# A nanobody against a Penicillium RNase III domain-containing protein

The target was an RNase III domain-containing protein from Penicillium.

Target sequence: MSTYLSAESIRAIESILNYEFHDKSLLDKAFEAPGATEARGGHQRQALIGDAALKLVLTELGYEGNASTGEITISRDSRVSNENLKRLGESLGLNAYFRLNPSSQGVVPRSMMATTMEAIIGAVYLDSGKDMATTRALVNRLGI

Starting nanobody, numbered sequentially along the chain: EVQLVESGGGLVQAGGSLRLSCVASGIILNEGATAWYRQPPGNERDWVATILGDVILYADSVKGRFTVSRDNAKNTLYLQMNSLEPEDTATYYCWDNKNFIWGQGTLVTVSS

The predicted pose of the binder on its target:
Amino acid sequence: MSTYLSAESIRAIESILNYEFHDKSLLDKAFEAPGATEARGGHQRQALIGDAALKLVLTELGYEGNASTGEITISRDSRVSNENLKRLGESLGLNAYFRLNPSSQGVVPRSMMATTMEAIIGAVYLDSGKDMATTRALVNRLGI
Amino acid sequence: EVQLVESGGGLVQAGGSLRLSCVASGIILNEGATAWYRQPPGNERDWVATILGDVILYADSVKGRFTVSRDNAKNTLYLQMNSLEPEDTATYYCWDNKNFIWGQGTLVTVSS
């Protein structure tokens, strides 16, 4: 599969995630803003999957810890917030790998990093064969 | 009570060195991404360096000059800053992502 990310960049990102992709194109797509290529939507569909998987992982962790429903909701909402995901992704240097819409003239959309983080989670979920144990390991690795 | 406390900031001449410390209490620093940020006067807070397990990352502007490290026995994150430039002037903050907490910051001023 051809990718826009170099093999070197892919290895760097895989080291951050502690996950080696079988289909590198899933990781490559995660960094593509809507409109960055002729393909529509960029990372959005993977991010939708990743959002659901992330919320399930966090909900399961709270359930397993015998947290109340209110405690689970407050903690989950805080950790999935755009602010938290953006801060984490920036501290991992992941902004260096963005592919932006050329018409944006280099301006990074406000939700770009949060959506990318969700798309990465979605990419691992899909690439692992929809394995929630692998997805949970990623969430734990990243400290979400 | 959970807190991160930075220290080691001060005034230094260009070309000099400083070592910042971030001591954590109430949490363990080695369980997720822990990072240094800096906020130059009148500007937004910028990422500087991160430790995540075996992975160590630096912003391009500090590569080769700054070194981040962690002492797990002291629950302390360090930032060794060498070859300081006036552009490095900022308040430096420690951040722990897993616990969603910032330190209070320590001011570094680099004079020419």
């Amino acid at each position: 599969m051809s990718t826009y990310l170099s093999a070197e960049s892919i290895r760097a990102i895989e080291s951050i995630l502690n996950y080696e992709f079988h289909d590198k194109s899933l990781l490559d797509k995660a960094f593509e803003a809507p409109g960055a290529t002729e393909a529509r939507g960029g990372h959005q569909r993977q991010a939708l999957i990743g959002d659901a998987a992330l919320k399930l992982v966090l909900t399961e962790l709270g359930y397993e810890g015998n947290a109340s429903t209110g405690e689970i909701t407050i903690s989950r909402d805080s950790r999935v917030s755009n602010e938290n995901l953006k801060r984490l992704g920036e501290s991992l240097g992941l902004n260096a790998y963005f592919r932006l819409n050329p018409s944006s003239q280099g301006v990074v959309p406000r939700s770009m990093m949060a959506t990318t983080m969700e798309a990465i989670i979605g990419a691992v979920y899909l690439d692992s064969g929809k394995d929630m144990a692998t997805t949970r390991a990623l969430v734990n690795r990243l400290g979400i | 009570e959970v807190q991160l406390v930075e220290s080691g900031g001060g005034l230094v001449q260009a070309g000099g060195s400083l070592r910042l410390s971030c001591v954590a209490s109430g949490i363990i620093l080695n369980e997720g991404a822990t990072a240094w940020y800096r906020q130059p006067p009148g500007n937004e807070r910028d990422w500087v360096a991160t430790i995540l397990g075996d992975v160590i990352l630096y912003a391009d502007s500090v590569k080769g000059r700054f070194t981040v490290s962690r002492d797990n026995a002291k629950n302390t994150l360090y930032l060794q800053m060498n070859s300081l430039e006036p552009e490095d002037t900022a308040t430096y903050y420690c951040w722990d992502n897993k616990n969603f907490i910032w330190g209070q910051g320590t001011l570094v001023t680099v004079s020419s």

All structures and binding outcomes here were predicted computationally, and none was measured in an experiment.

## CDR2 and CDR3 around target residues R141 and G143

The first candidate carried two mutations, L52E in CDR2 and K98I in CDR3, and was predicted to bind far worse than the starting nanobody, which served as the reference. In that reference, L52 lay against the target's R141, and the backbone of K98 formed a hydrogen bond with the target's R79. The double mutant could not be placed reliably on the target, and either mutation might have been responsible.

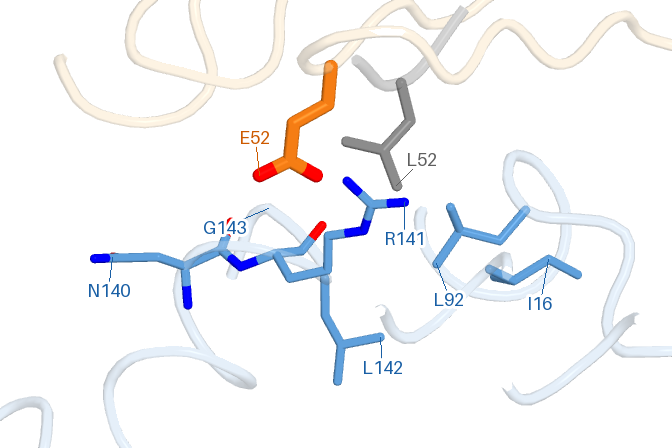
L52E near target residues I16, L92 and R141, with the old side chain in gray, the new one in orange and the target's residues in blue. Here and below, any dashes link polar atoms that lie close in one sampled model; the text counts only contacts that most of the models share.

L52E alone was also a large predicted loss, so K98I was not needed to do the damage. A glutamate beside the target's R141 might suggest a salt bridge, but no dependable binding mode emerged. Arginine also offers a stretch of methylene groups, and the leucine may have been using it as a nonpolar surface, where a charge would be costly to bury.

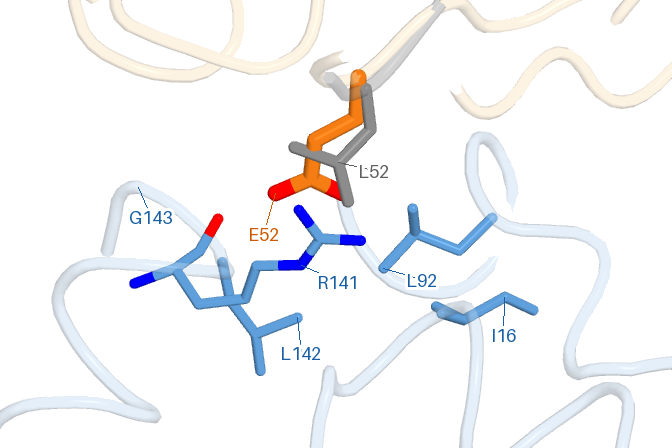
L52E laid onto the reference pose, with target residues I16, L92, R141 and L142.

L52R, the opposite charge at the same position, was expected to hurt severely as well. The leucine's contact with target R141 gave way to an uncertain pose. Repulsion between arginines could have contributed, but since both charges failed, the simpler inference was that this site favored a hydrophobic side chain.

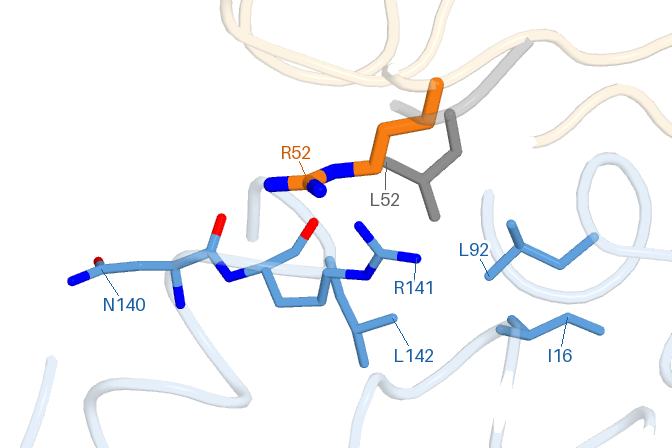
L52R laid onto the reference pose, with target residues I16, L92, N140 and R141.

In CDR3, N97Q was predicted to impair binding greatly. The asparagine had rested on the target's L88 and hydrogen-bonded to the backbone of its loop residue G143. Glutamine kept the amide and added just one methylene, yet the complex became poorly defined. In these surroundings, the extra reach may have put the amide out of register with its partner.

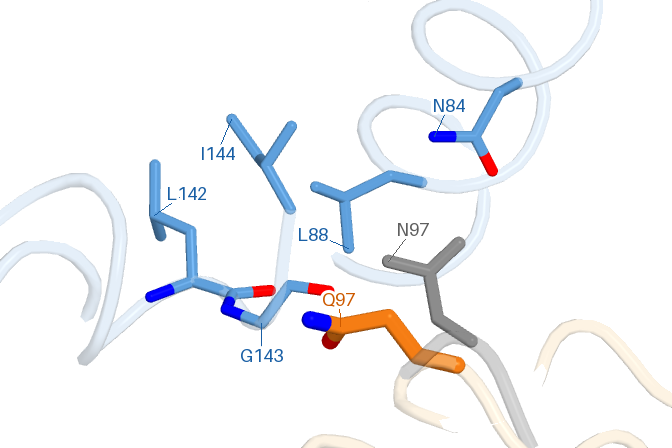
N97Q laid onto the reference pose, with target residues N84, L88 and G143.

G53A, in CDR2, was inferior by the score, though less drastically than the earlier candidates. The glycine had only grazed the target's R141, and with alanine the nanobody had no trustworthy placement. So slight a contact did not explain the loss.

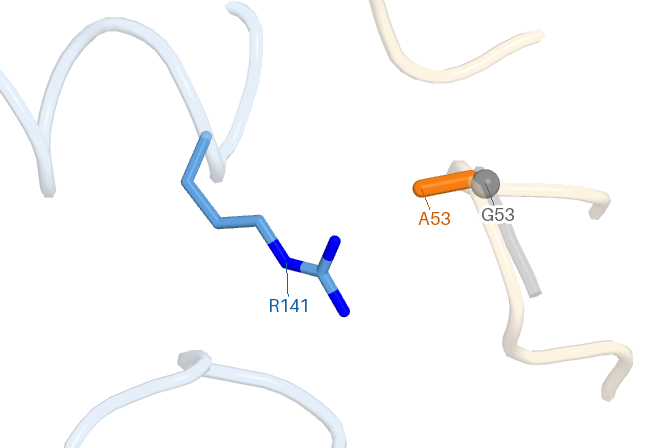
G53A beside target residue R141.

Pairing V55L in CDR2 with N97I in CDR3 brought a large predicted loss. V55 had leaned on the target's I16, while N97 had met target L88 and G143, and the mutant gave no clear pose to compare. An isoleucine side chain cannot replace an amide's hydrogen bond, which was one plausible cause, but the bulkier leucine at 55 could not be ruled out.

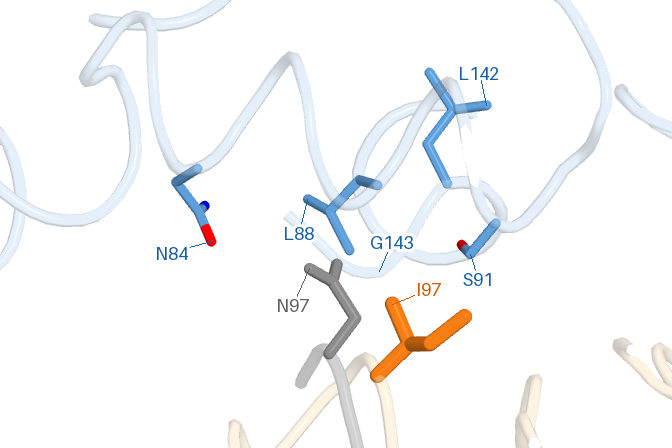
N97I among target residues N84, L88, L142 and G143.

G53S left predicted binding about unchanged, and the reference kept its glycine. Serine, like glycine, merely brushed the target's R141. Position 53 therefore did not strictly require glycine, and size alone could not account for the alanine result. Perhaps a small polar group suited this edge of the interface better than a methyl.

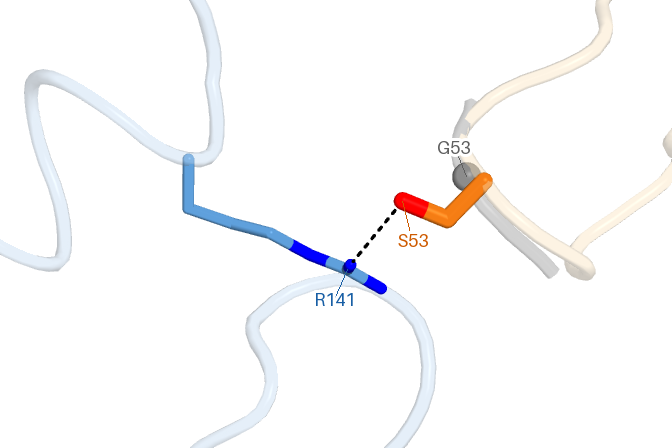
G53S beside target residue R141.

A candidate combining L52Y and V55S, both in CDR2, was predicted to bind much worse. It altered two aliphatic contacts at once, L52 with target R141 and V55 with target I16, and no convincing complex remained. Tyrosine may have been too bulky, or serine too small and polar to cover an isoleucine; the two effects were not separated.

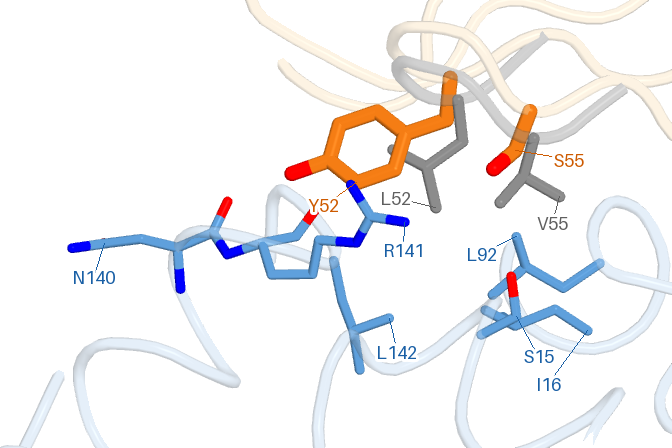
L52Y and V55S laid onto the reference pose, with target residues S15, I16, L92 and R141.

## CDR1 and CDR2 along the target helix at S91 and L92

A33L, in CDR1, was predicted to improve binding greatly, and this candidate became the reference. The alanine had scarcely reached the target's L88, whereas the leucine settled against L92, one turn along the same helix. Elsewhere, the nanobody's N97 gained a hydrogen bond to the backbone of target L142. The longer hydrophobic side chain probably filled space that alanine had left open, and it may have adjusted how CDR3 sat. Because the mutation came alone, the gain could be assigned to it.

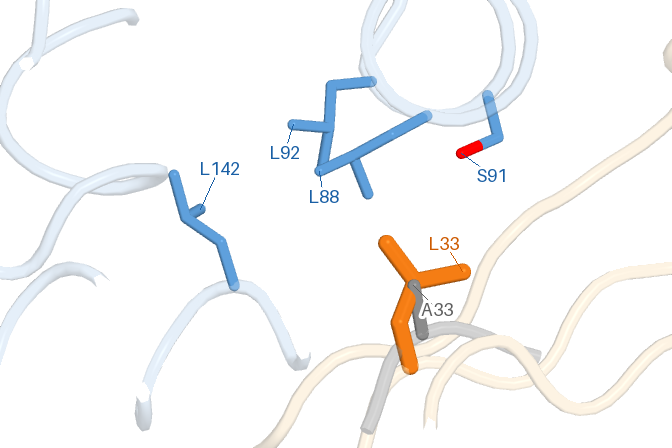
A33L among target residues L88, S91, L92 and L142.

With L33 in place, the CDR2 mutations T50Y and L52F were far inferior by the score. T50 had hydrogen-bonded to the backbone of the target's S91, and L52 still lay against target R141. The mutant's position on the target was uncertain. A threonine must sit close to reach a partner's main chain, so a ring there could have held the surfaces apart, although the phenylalanine might also have fitted badly.

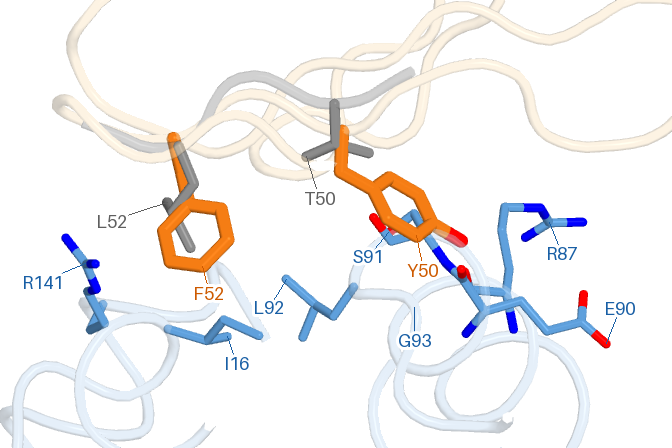
T50Y and L52F laid onto the reference pose, with target residues S91, L92 and R141.

T50L together with L52R was likewise expected to hurt badly. Leucine removed the hydroxyl available to the backbone of target S91, arginine replaced the nonpolar partner of target R141, and no reliable pose was found. Since L52R had already been damaging alone in the starting nanobody, this candidate said little about leucine at 50.

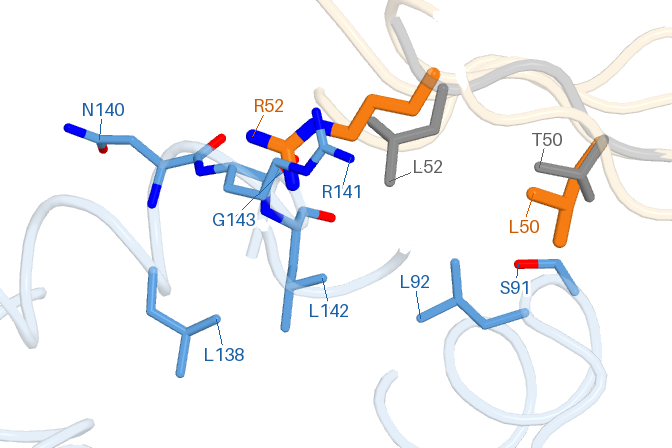
T50L and L52R laid onto the reference pose, with target residues S91, L92, R141 and L142.

Another CDR2 pair, T50R and L57G, was predicted to impair binding severely. In the reference, T50 held the backbone of target S91, and L57 spanned the target's I16 and L92. The mutant had no well-defined placement. Glycine would have uncovered that hydrophobic patch, while arginine would have put a long, charged chain where a short one had fitted, and either could have been enough.

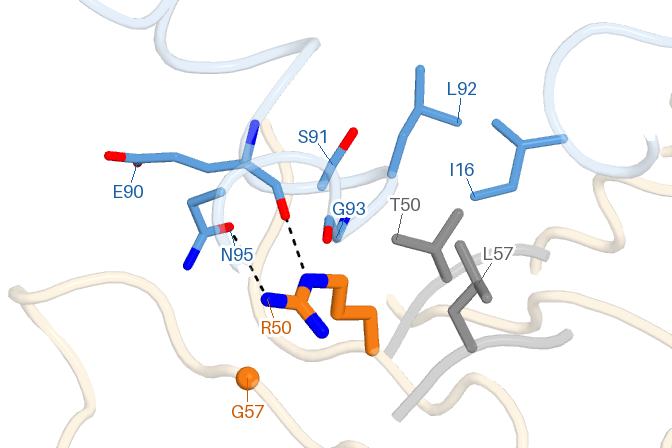
T50R and L57G near target residues I16, S91, L92 and G93.

I56L and L57I, which exchanged neighboring isomers in CDR2, gave a predicted gain, and both joined L33 in the new reference. Position 56 had no consistent contact with the target before or after, and I57 met the same target residues as L57 had, I16 and L92. Some interactions actually disappeared: framework Y37 lost its hydrogen bond to the backbone of target R87, framework W102 lost its contact with that arginine, and V55 came off target I16.

The contacts therefore did not explain the gain. A beta-branched residue at 57 might have steadied the local backbone or fitted the patch more closely, but neither mutation was tested alone.

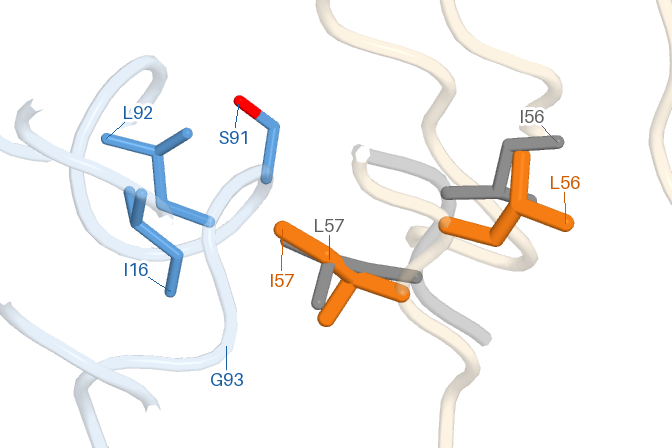
I56L and L57I with target residues I16, S91, L92 and G93.

G53T with I57Y, again in CDR2, was predicted to bind far worse than this reference. G53 had been at the fringe of target R141, and I57 had covered target I16 and L92; afterward the nanobody could not be positioned with any certainty. Crowding of that patch by tyrosine seemed plausible, but position 53 had already proved sensitive to alanine, so threonine could have shared the blame.

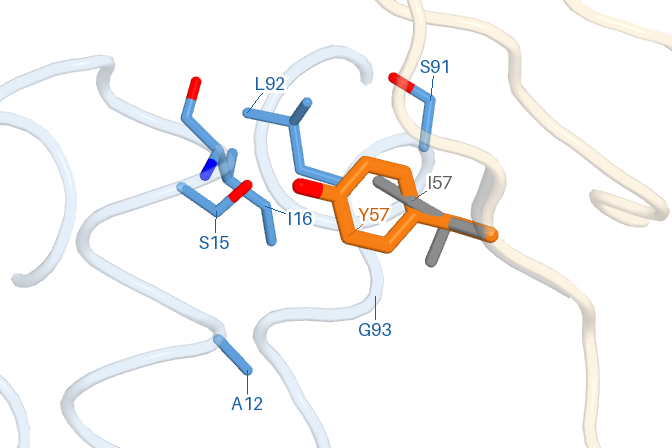
I57Y laid onto the reference pose, with target residues S15, I16, S91 and L92.

## CDR3 and CDR2 opposite target residues N84 and S91

The CDR3 mutations N97Q and F100Q were together expected to help, and both were carried into the reference. N97 had hydrogen-bonded to the backbones of target L142 and G143. Q97 gave up the L142 bond, kept the one to G143, fitted against target L88 and G143, and added a hydrogen bond to target N84. At position 100, the phenylalanine that had rested on N84 became a glutamine that hydrogen-bonded to it. The nanobody's W102 also regained its contact with target R87.

An asparagine amide can both donate and accept hydrogen bonds, so the glutamines plausibly satisfied target N84 better than an aromatic ring had. Yet N97Q alone had been a large predicted loss in the starting nanobody. Its effect apparently depended on context, whether the loss of the nearby phenylalanine or the mutations already adopted in CDR1 and CDR2, and neither glutamine could be credited separately.

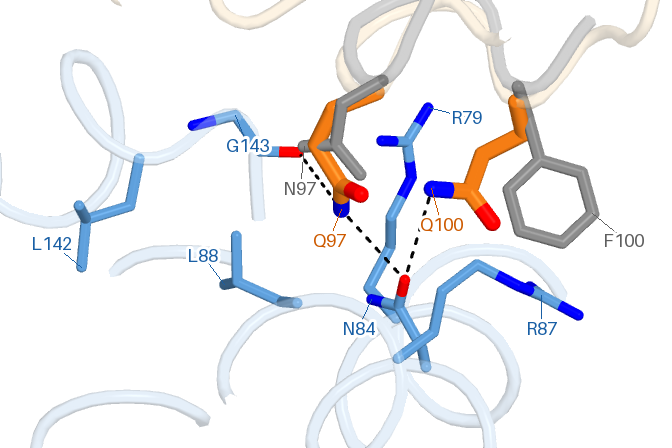
N97Q and F100Q among target residues N84, R87, L88 and G143.

Combining T50R with L52F in CDR2 produced a large predicted loss, and the reference stood. The bond from T50 to the backbone of target S91 and the contact of L52 with target R141 gave way to an unresolved binding mode. As in the other candidates that changed T50, a larger residue may have lacked room, but a second mutation again clouded the cause.

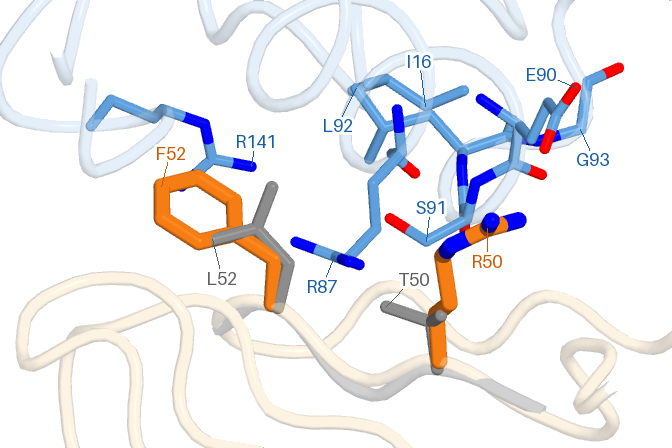
T50R and L52F laid onto the reference pose, with target residues E90, S91, L92 and R141.

## The whole interface

The best design carried A33L, I56L, L57I, N97Q and F100Q. It was predicted to bind far better than the starting nanobody, and its interface was modelled with confidence.

Final sequence: EVQLVESGGGLVQAGGSLRLSCVASGIILNEGLTAWYRQPPGNERDWVATILGDVLIYADSVKGRFTVSRDNAKNTLYLQMNSLEPEDTATYYCWDQKNQIWGQGTLVTVSS

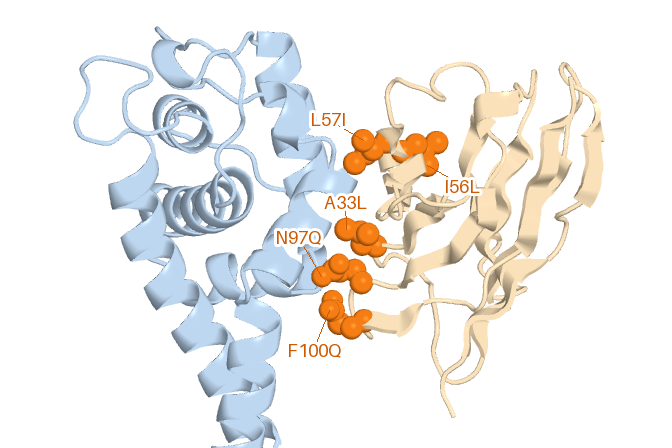
The final complex, with the target in pale blue, the nanobody in pale orange and the side chains that differ from the start as orange spheres.

The predictions favored aliphatic side chains over the target's nonpolar helical surface. In the final model, the nanobody's L33 met target L92, I57 spanned target I16 and L92, L52 lay along target R141, and V55 again touched target I16, along with S15. Leucine at 33 was the only improvement traced to a single mutation.

Polar partners were favored where the target offered an amide or exposed backbone. The nanobody's Q97 and Q100 shared target N84, Q97 also reached the backbone of target G143, and T50 and W47 bonded to the backbone of target S91. The main chain of K98 held target R79. The aromatic residues Y37, W95 and W102 gathered around target R87, while W47 covered target E90, S91 and G93, though none of these aromatics was tested by mutation.

The predictions argued most directly against a charge at nanobody position 52. Larger residues at 50, aromatics at 52, and glycine or tyrosine at 57 were also disfavored, though only in paired mutations, and nothing tried at 53 improved on glycine. Glutamine at 97 was favored only in the company of Q100 and the adopted CDR1 and CDR2 mutations, so the predictions supported keeping that set together.